Side-chain changes at a nanobody interface with a pentapeptide repeat protein

The target is a pentapeptide repeat-containing protein from Pseudoalteromonas luteoviolacea, possibly a single domain of it: MSIHEQSEWWSMTFEGEDHSSDEFISKSFESCTFIGCNFSEASFRSCKFVDCEFIKCNLSLTKIHYSEFSDVIFRDSKVIGIDWTKAAWPRLMLSAPIKFYDCMLNDSSFYGLQLQGFALERCIVRGVDFRDGDFARASFRDSELSGSMFSSTNLSAVDFSNATGFDIDIFSNTINKAKFDRFEATRLLNCLEVELV

The binder is a nanobody with this starting sequence: QVQLVESGGGLVQAGGSLRLSCAASESIFSLYDMGWFRQAPGPEREFVATIKRSDGTTYYRNSVKGRFTISRDNAKNTVYLQMNNMKPEDTAVYYCAADPLLVLSSDDDDQYWGQGTQVTVSS

Modelled complex:
């Protein structure tokens, strides 16, 4: 059953559909699962996703202008080059609206967003913009963060266990109670211009 | 240079079985997820089954679940697709593929692909 056939969907599974470069406007998805779908360069404009899961999906360069996300999980998916600042985010969030497991997020942006408690676990997170954001209590466990940007960012109590490649200036970011692997934590000294041997 | 070599395609009667093999170079097999895609007449390739390098987790297209089994043989650097109870709608060219995170893609530049092997299921 094609996503284009209805504007409101609930408890549906969409499998193996190729919607690259397709436009979806004002669609609503509740408790839906997307498995093995290709949405590369697609557009979800003013769409709503509640209690949805994306598994083995390609969402690279997907546009999400004015779309809403609540309790959405991404697993084993390419989520490359997405500007999350274009979504509609509520002022009050009782739980993290999006979580990522075993995903690629390279070149995406979370600039200025408040996503406390969200998850980026076992992800490749290269060149991602986290500046000016609030990600307190988030999990970045086992993720590779090379080139990702942190400035004026609240990372209080964030779990960076087994995370690698980060470059976080301790003078321009808040990291109190954050967890780091003890050997990778030496990267926090970069801003002090010390020599590590 | 050929990185993935498929074999095992052919003609089979409905209800029959066939096993596809994909031999990979050691460098691909040790680093990448692998899987099978297929393309019937038409423009779109569809995912069939994938297996993760890290933990062996498998994903199957729903229409083949329970009939097809993907597996890895680390000693032979080979991925198999055992196809049982085959149906005419399984007729397609089957492609082996490899990528660090293997998903359906419109752009083949980022993924390794085999040459394809024809599978035909007669009624």
């Amino acid at each position: 059953m094609s996503i284009h056939e209805q504007s409101e969907w609930w408890s549906m599974t969409f499998e193996g559909e190729d919607h690259s470069s397709d436009e979806f406007i004002s669609k609503s998805f509740e408790s839906c699962t997307f498995i093995g779908c290709n949405f590369s360069e697609a557009s979800f404009r003013s769409c709503k996703f509640v209690d949805c899961e994306f598994i083995k999906c390609n969402l690279s360069l997907t546009k999400i202008h004015y779309s809403e996300f609540s309790d959405v999980i991404f697993r084993d998916s390419k989520v490359i080059g997405i500007d999350w600042t274009k979504a509609a985010w509520p002022r009050l969030m009782l739980s993290a609206p999006i979580k990522f497991y075993d995903c690629m997020l390279n070149d995406s942006s979370f600039y200025g967003l408040q996503l406390q408690g969200f998850a980026l676990e076992r992800c490749i997170v290269r060149g991602v913009d986290f500046r000016d954001g609030d990600f307190a209590r988030a999990s970045f466990r086992d993720s590779e963060l090379s080139g990702s940007m942190f400035s004026s960012t609240n990372l209080s109590a964030v779990d960076f266990s087994n995370a690698t490649g980060f470059d976080i200036d301790i003078f321009s970011n808040t990291i109190n109670k954050a967890k780091f692997d003890r050997f990778e934590a030496t990267r926090l000294l970069n801003c002090l211009e010390v020599e590590l041997v | 240079q050929v990185q993935l070599v498929e074999s095992g395609g052919g003609l089979v009667q409905a209800g029959g079985s066939l096993r596809l093999s994909c031999a990979a170079s050691e460098s691909i097999f040790s680093l990448y997820d692998m899987g099978w895609f297929r393309q019937a007449p038409g423009p779109e390739r569809e995912f069939v089954a994938t297996i993760k390098r890290s933990d062996g987790t498998t994903y199957y297209r729903n229409s083949v679940k329970g009939r097809f089994t993907i597996s890895r043989d680390n000693a032979k650097n080979t991925v198999y697709l055992q196809m049982n109870n085959m149906k005419p709608e399984d007729t397609a060219v089957y492609y082996c593929a490899a990528d660090p995170l293997l998903v359906l893609s419109s752009d083949d530049d980022d993924q390794y692909w085999g040459q394809g092997t024809q599978v035909t299921v007669s009624s």

Residues are numbered sequentially along each chain, without an antibody numbering scheme. All structures and binding effects described here are computed, and only experiments could confirm them.

The site consists mostly of target loops. It offers the basic K56, K78 and R126, the acidic E15, D76 and D102, the polar N38 and N58, and a nonpolar patch around C103, M104 and I124. In the starting model, the binder's CDR2 meets D76 and D102, its framework reaches E15, and its CDR3 runs from M104 across to N38. Each design is built from the best so far, called the working design, and compared with it.

The first design makes the changes P100E/V103T in CDR3, where P100 only grazes target M104 and V103 rests on target K56, C57, N58 and K78. The modelled interface improves, and this becomes the working design. E100 lies against target M104 and I124 and forms a salt bridge with R126, despite the nearby like charge of target E144. T103 keeps the valine's contacts except N58. The new charge pair may help, as may a hydroxyl in polar surroundings, but the two effects cannot be separated.

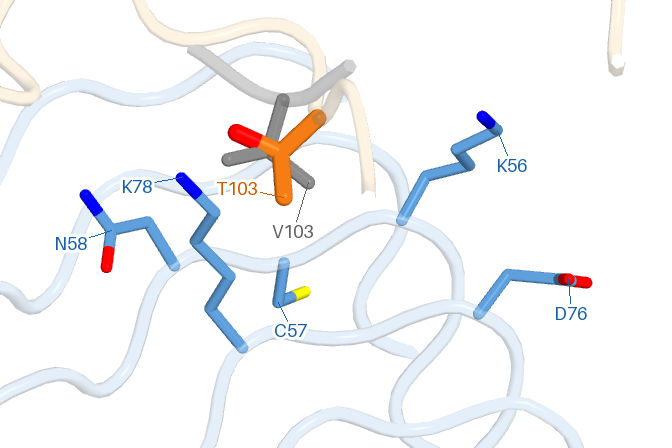
V103T with target K56, C57, N58, D76 and K78, showing the old side chain in gray, the new in orange and the target residues in blue. In every panel, a dashed line is a polar contact in that particular model; the text follows the consensus of the predictions, so the two can differ.

Next comes T50A/L101P. In CDR2, T50 makes only glancing contact with target K56, whereas L101 in CDR3 nestles against target D76, S77, K78, C103 and M104. The modelled interface deteriorates sharply, and the binder can no longer be placed reliably. Proline probably sacrifices the leucine's packing and constrains the loop, although the alanine may also contribute.

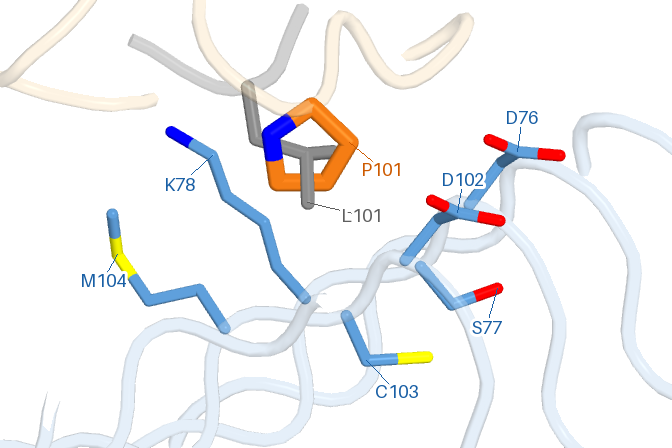
L101P with target D76, S77, K78, D102, C103 and M104.

E100Y/S105L replaces the glutamate paired with target R126 and a CDR3 serine that sits against target N38. A large deterioration follows, with no dependable model of the complex. Both replacements are bulkier and less polar, so crowding is plausible, but there are no contacts to confirm it.

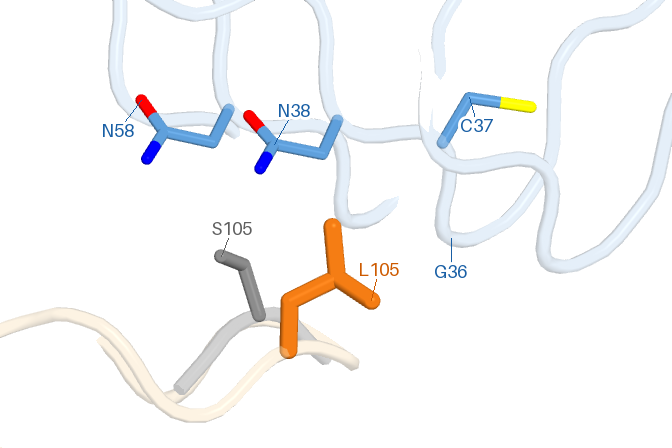
S105L with target G36, C37, N38 and N58.

L101M/L104R changes two CDR3 leucines, the first lying between target D76 and M104 and the second against target G36 and K56. The modelled interface deteriorates greatly, leaving the binder's position uncertain. Flexible methionine may fit less snugly than leucine, and arginine could be repelled by target K56.

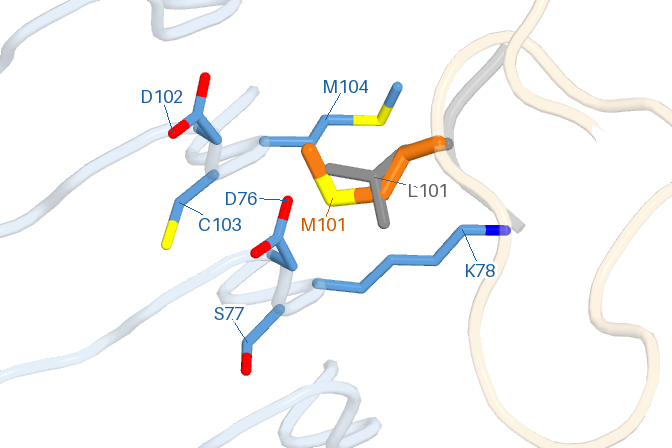
L101M with target D76, S77, K78, D102, C103 and M104.

In L101F/S105T, an aromatic ring replaces that same leucine beside target M104, and the serine at target N38 gains a methyl group. Here too the deterioration is large, and no trustworthy pose emerges. Each change keeps the general chemistry while adding volume, which suggests that shape matters at one or both positions.

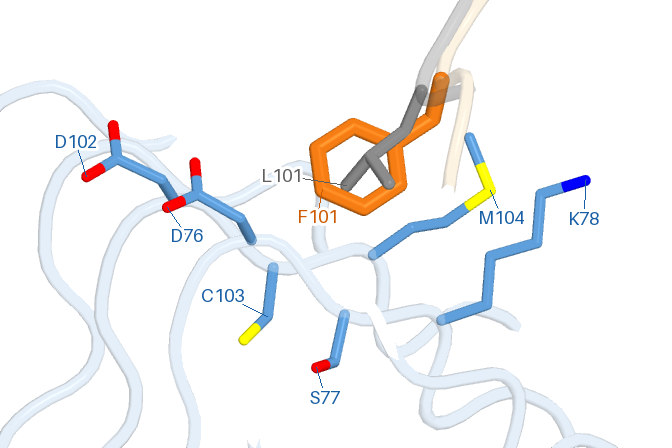
L101F with target D76, S77, K78, D102, C103 and M104.

K52N/L102K alters the CDR2 lysine that forms salt bridges with target D76 and D102, along with a CDR3 leucine whose backbone hydrogen-bonds to target K56. The modelled interface deteriorates severely, and the prediction settles on no clear arrangement. Neutral asparagine cannot balance the two aspartates, and the new lysine would bring positive charge near target K56. Either could account for the loss.

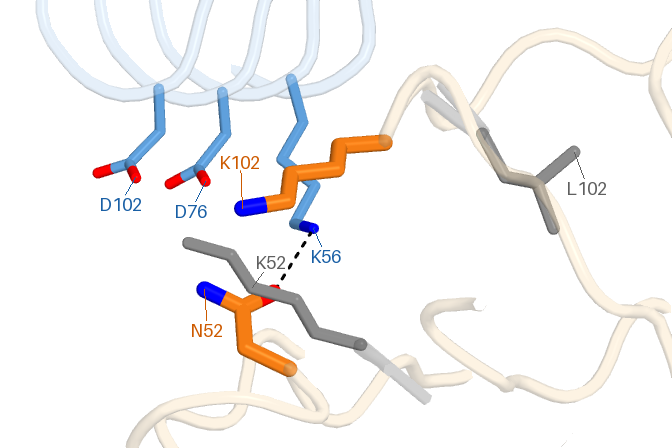
L102K and K52N with target K56, D76 and D102.

L104G/D109P removes the side chain that touches target G36 and K56 and replaces a CDR3 aspartate that has no persistent target contact. The modelled interface improves, and both changes enter the working design. G104 forms a backbone-to-backbone hydrogen bond with target K56. Binder S105 now reaches target N58 and binder N62 recovers a backbone hydrogen bond to target E15, while binder D108 loses its packing against target K78. Glycine may let the main chain approach more closely, and proline may steady the loop, but neither is tested alone.

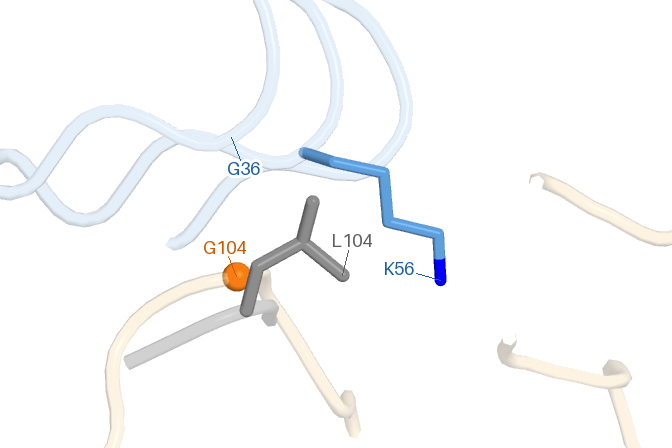
L104G with target G36 and K56.

E100L/L101T changes two neighbours, the glutamate that contacts target M104, I124 and R126 and the leucine that spans target D76 to M104. The result is a large deterioration of the modelled interface. L100 touches only target M104, and T101 only S77 and K78. The salt bridge and much of the nonpolar packing are gone, and new contacts from binder T103 and D108 apparently do not compensate.

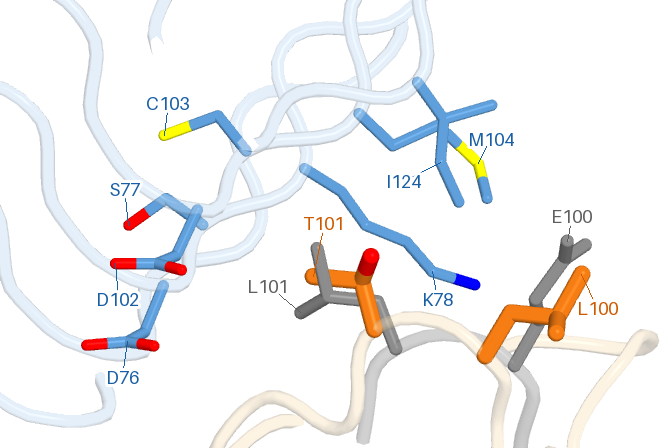
L101T and E100L with target D76, S77, K78, D102, C103, M104 and I124.

T50D/S105H involves the threonine at the edge of target K56 and the serine that now lies against target N38 and N58, hydrogen-bonding to the latter. The modelled interface deteriorates markedly. Yet D50 gains a salt bridge with target K56, H105 hydrogen-bonds to target N38, and binder N62 engages target E15 more fully. The contacts explain this outcome poorly, although the lost contact with N58 or the cost of partly burying a carboxylate may matter.

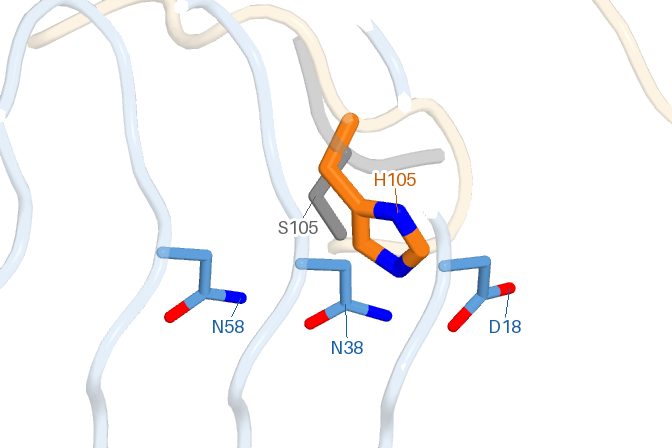
S105H with target D18, N38 and N58.

E100R/D107T reverses the charge facing target R126 and neutralises a CDR3 aspartate that hydrogen-bonds to target N38 and S40. The modelled interface holds roughly level, and the working design stays as it is. R100 loses the salt bridge and merely brushes target M104 and I124, while T107 keeps the bond to N38. Either the bridge is worth less than it appears, or the threonine offsets its loss.

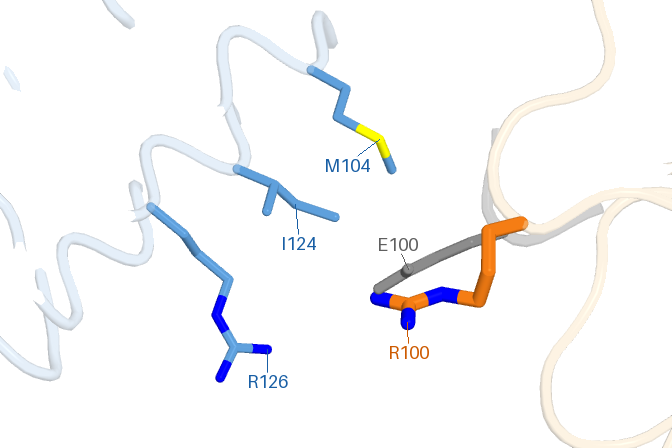
E100R with target M104, I124 and R126.

D99N/D107T pairs the same change beside target N38 and S40 with an amide in place of the CDR3 aspartate that forms a salt bridge with target K78. This time the modelled interface improves, and both changes are carried forward. N99 holds K78 through a hydrogen bond, and T107 again bonds only to N38. The contacts show no obvious gain. One possibility is that neutral groups shed water more easily and lessen the repulsion between an acidic loop and a target that is acidic overall.

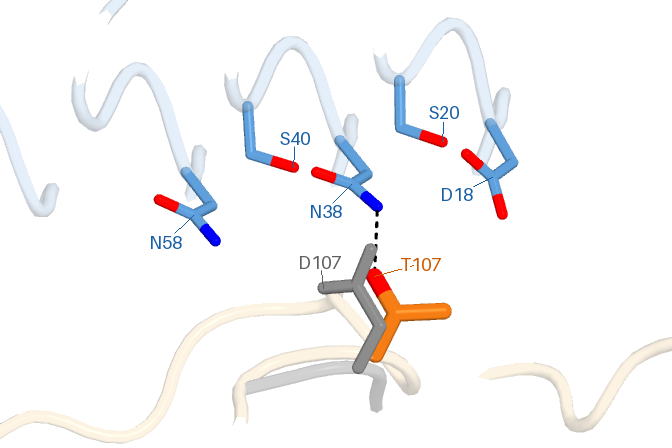
D107T with target D18, S20, N38, S40 and N58.

E100K/L101F replaces the partner of target R126 with lysine and the leucine beside target C103 and M104 with phenylalanine. The modelled interface deteriorates steeply. F101 keeps all the leucine's partners and adds target D102, but K100 makes no lasting contact, binder N99 loses its bond to target K78, and binder S105 leaves target N58. Since a positive charge at position 100 is tolerated in E100R/D107T, the ring may be displacing the loop, though the lysine cannot be excluded.

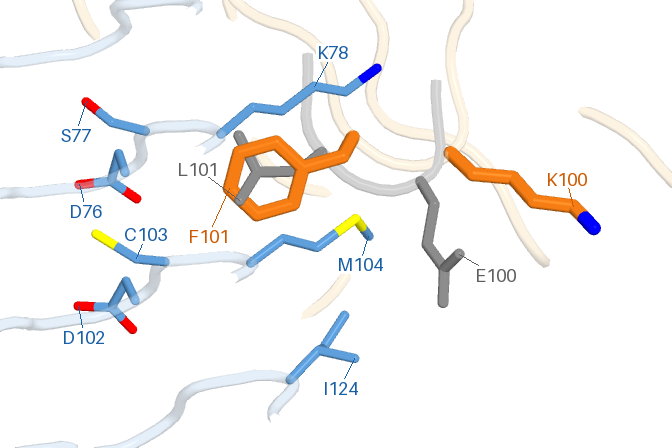
L101F and E100K with target D76, S77, K78, D102, C103, M104 and I124.

Y59H/T107V changes the CDR2 tyrosine that lies on target I55, K56 and D76 and hydrogen-bonds to D76, together with the threonine bonded to target N38. The modelled interface deteriorates, though less drastically. H59 retains only K56, and V107 exchanges the N38 bond for a backbone bond to target N58. Histidine seems too short to stand in for tyrosine, and valine lacks the threonine's hydroxyl.

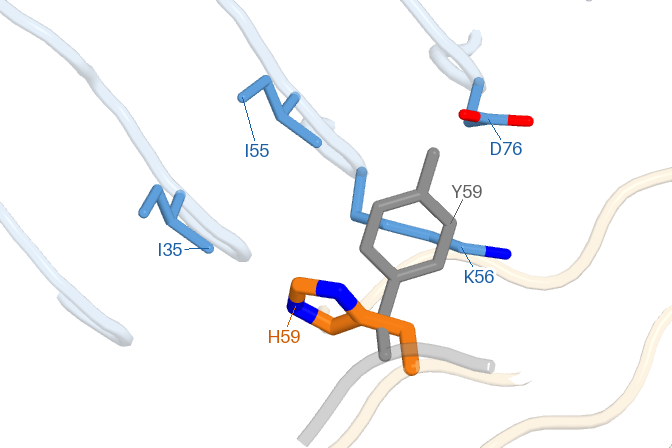
Y59H with target I35, I55, K56 and D76.

E100T/S105G shortens the side chain that reaches target M104, I124 and R126 and removes the one against target N38 and N58. The deterioration in the model is large. Both new residues scarcely reach the target, and binder N99 and T107 lose their hydrogen bonds to target K78 and N38, respectively. Despite some added packing elsewhere, these losses suggest that CDR3 is less well seated.

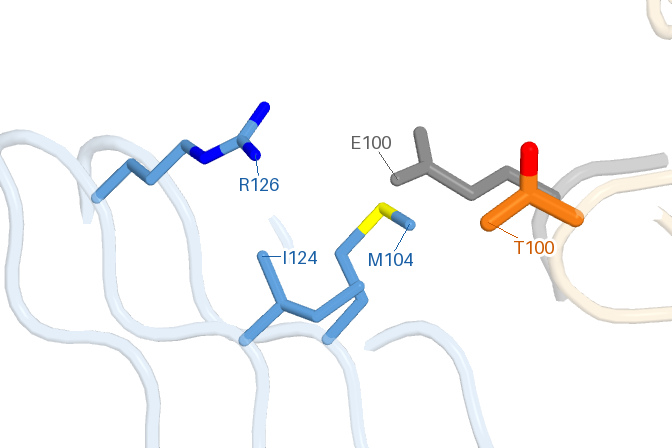
E100T with target M104, I124 and R126.

L101M/L102G alters the leucine between target D76 and M104 and its neighbour, which bonds to target K56 through its backbone. The modelled interface deteriorates substantially. The contacts shift too little to explain this: M101 loses only target S77, G102 keeps the backbone bond, and binder D110 even gains a salt bridge with target K78. A poorer fit of methionine or a looser loop with glycine may be responsible.

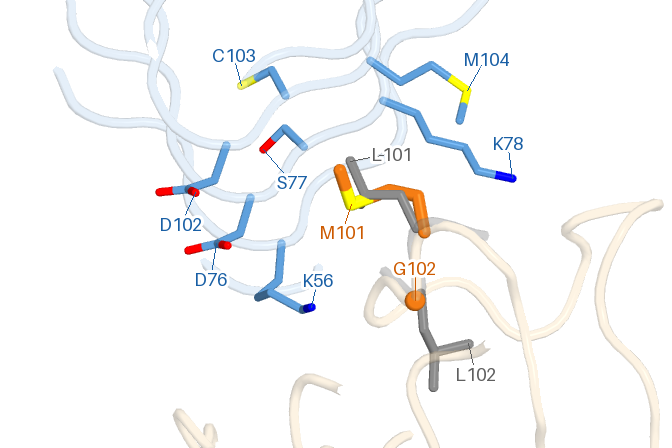
L101M and L102G with target K56, D76, S77, K78, D102, C103 and M104.

T50G/D108S removes the threonine side chain that skims target K56 and replaces a CDR3 aspartate that, in the working design, forms a salt bridge with target K78. The modelled interface deteriorates sharply, and no reliable placement is found. With binder position 99 already neutral, D108 may be an important countercharge for K78, although glycine could also unsettle the base of CDR2.

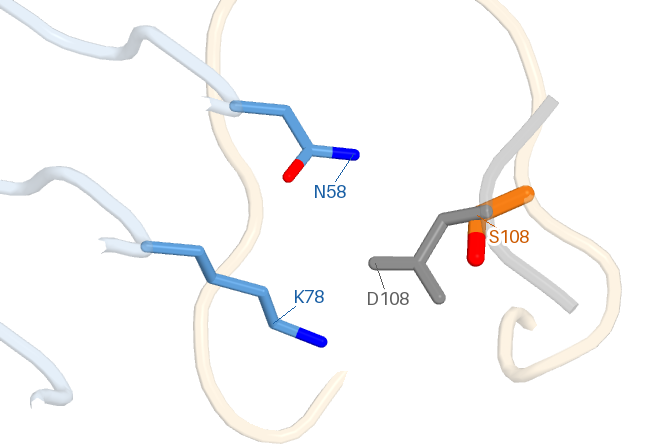
D108S, laid onto the earlier design's pose, with target N58 and K78.

The best design overall therefore carries D99N/P100E/V103T/L104G/D107T/D109P. Its interface is predicted with confidence and improves greatly on the starting model. Its sequence is: QVQLVESGGGLVQAGGSLRLSCAASESIFSLYDMGWFRQAPGPEREFVATIKRSDGTTYYRNSVKGRFTISRDNAKNTVYLQMNNMKPEDTAVYYCAANELLTGSSTDPDQYWGQGTQVTVSS

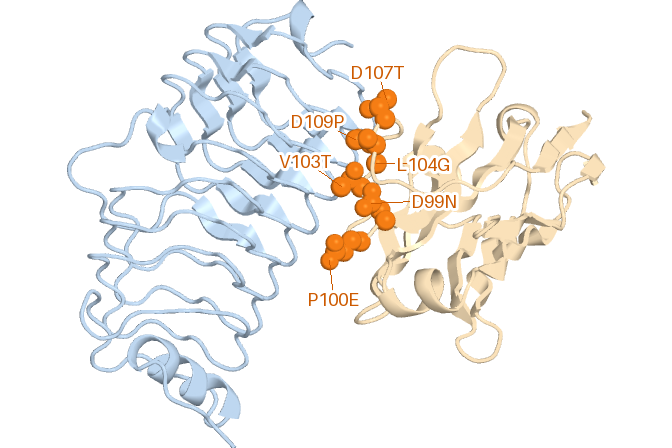
The whole final complex, with the target in pale blue, the binder in pale orange and the side chains that differ from the start as orange spheres.

The predictions favor a binder that holds this site with both CDR2 and CDR3. In CDR2, they favor a positive K52 between target D76 and D102, and the ring and hydroxyl of Y59 against target I55, K56 and D76. In CDR3, they favor leucine at 101. Every design with proline, methionine, phenylalanine or threonine there fares far worse, although each also carries a second change. Glutamate at 100 suits target M104, I124 and R126, but its salt bridge is not shown to be essential.

Along the rest of CDR3, the models prefer backbone hydrogen bonds from L102 and G104 to target K56, and small hydroxyl-bearing residues at 103, 105 and 107 near target N38 and N58. They also prefer a less acidic loop, with proline at 109 and a neutral N99, that still offers D108 to target K78. The changes to avoid, on the evidence of these paired predictions, are added bulk or glycine at 105, replacement of T50 or L102 despite their modest contacts, and loss of the charge at 52 or 108. A new salt bridge alone is no assurance of better predicted binding.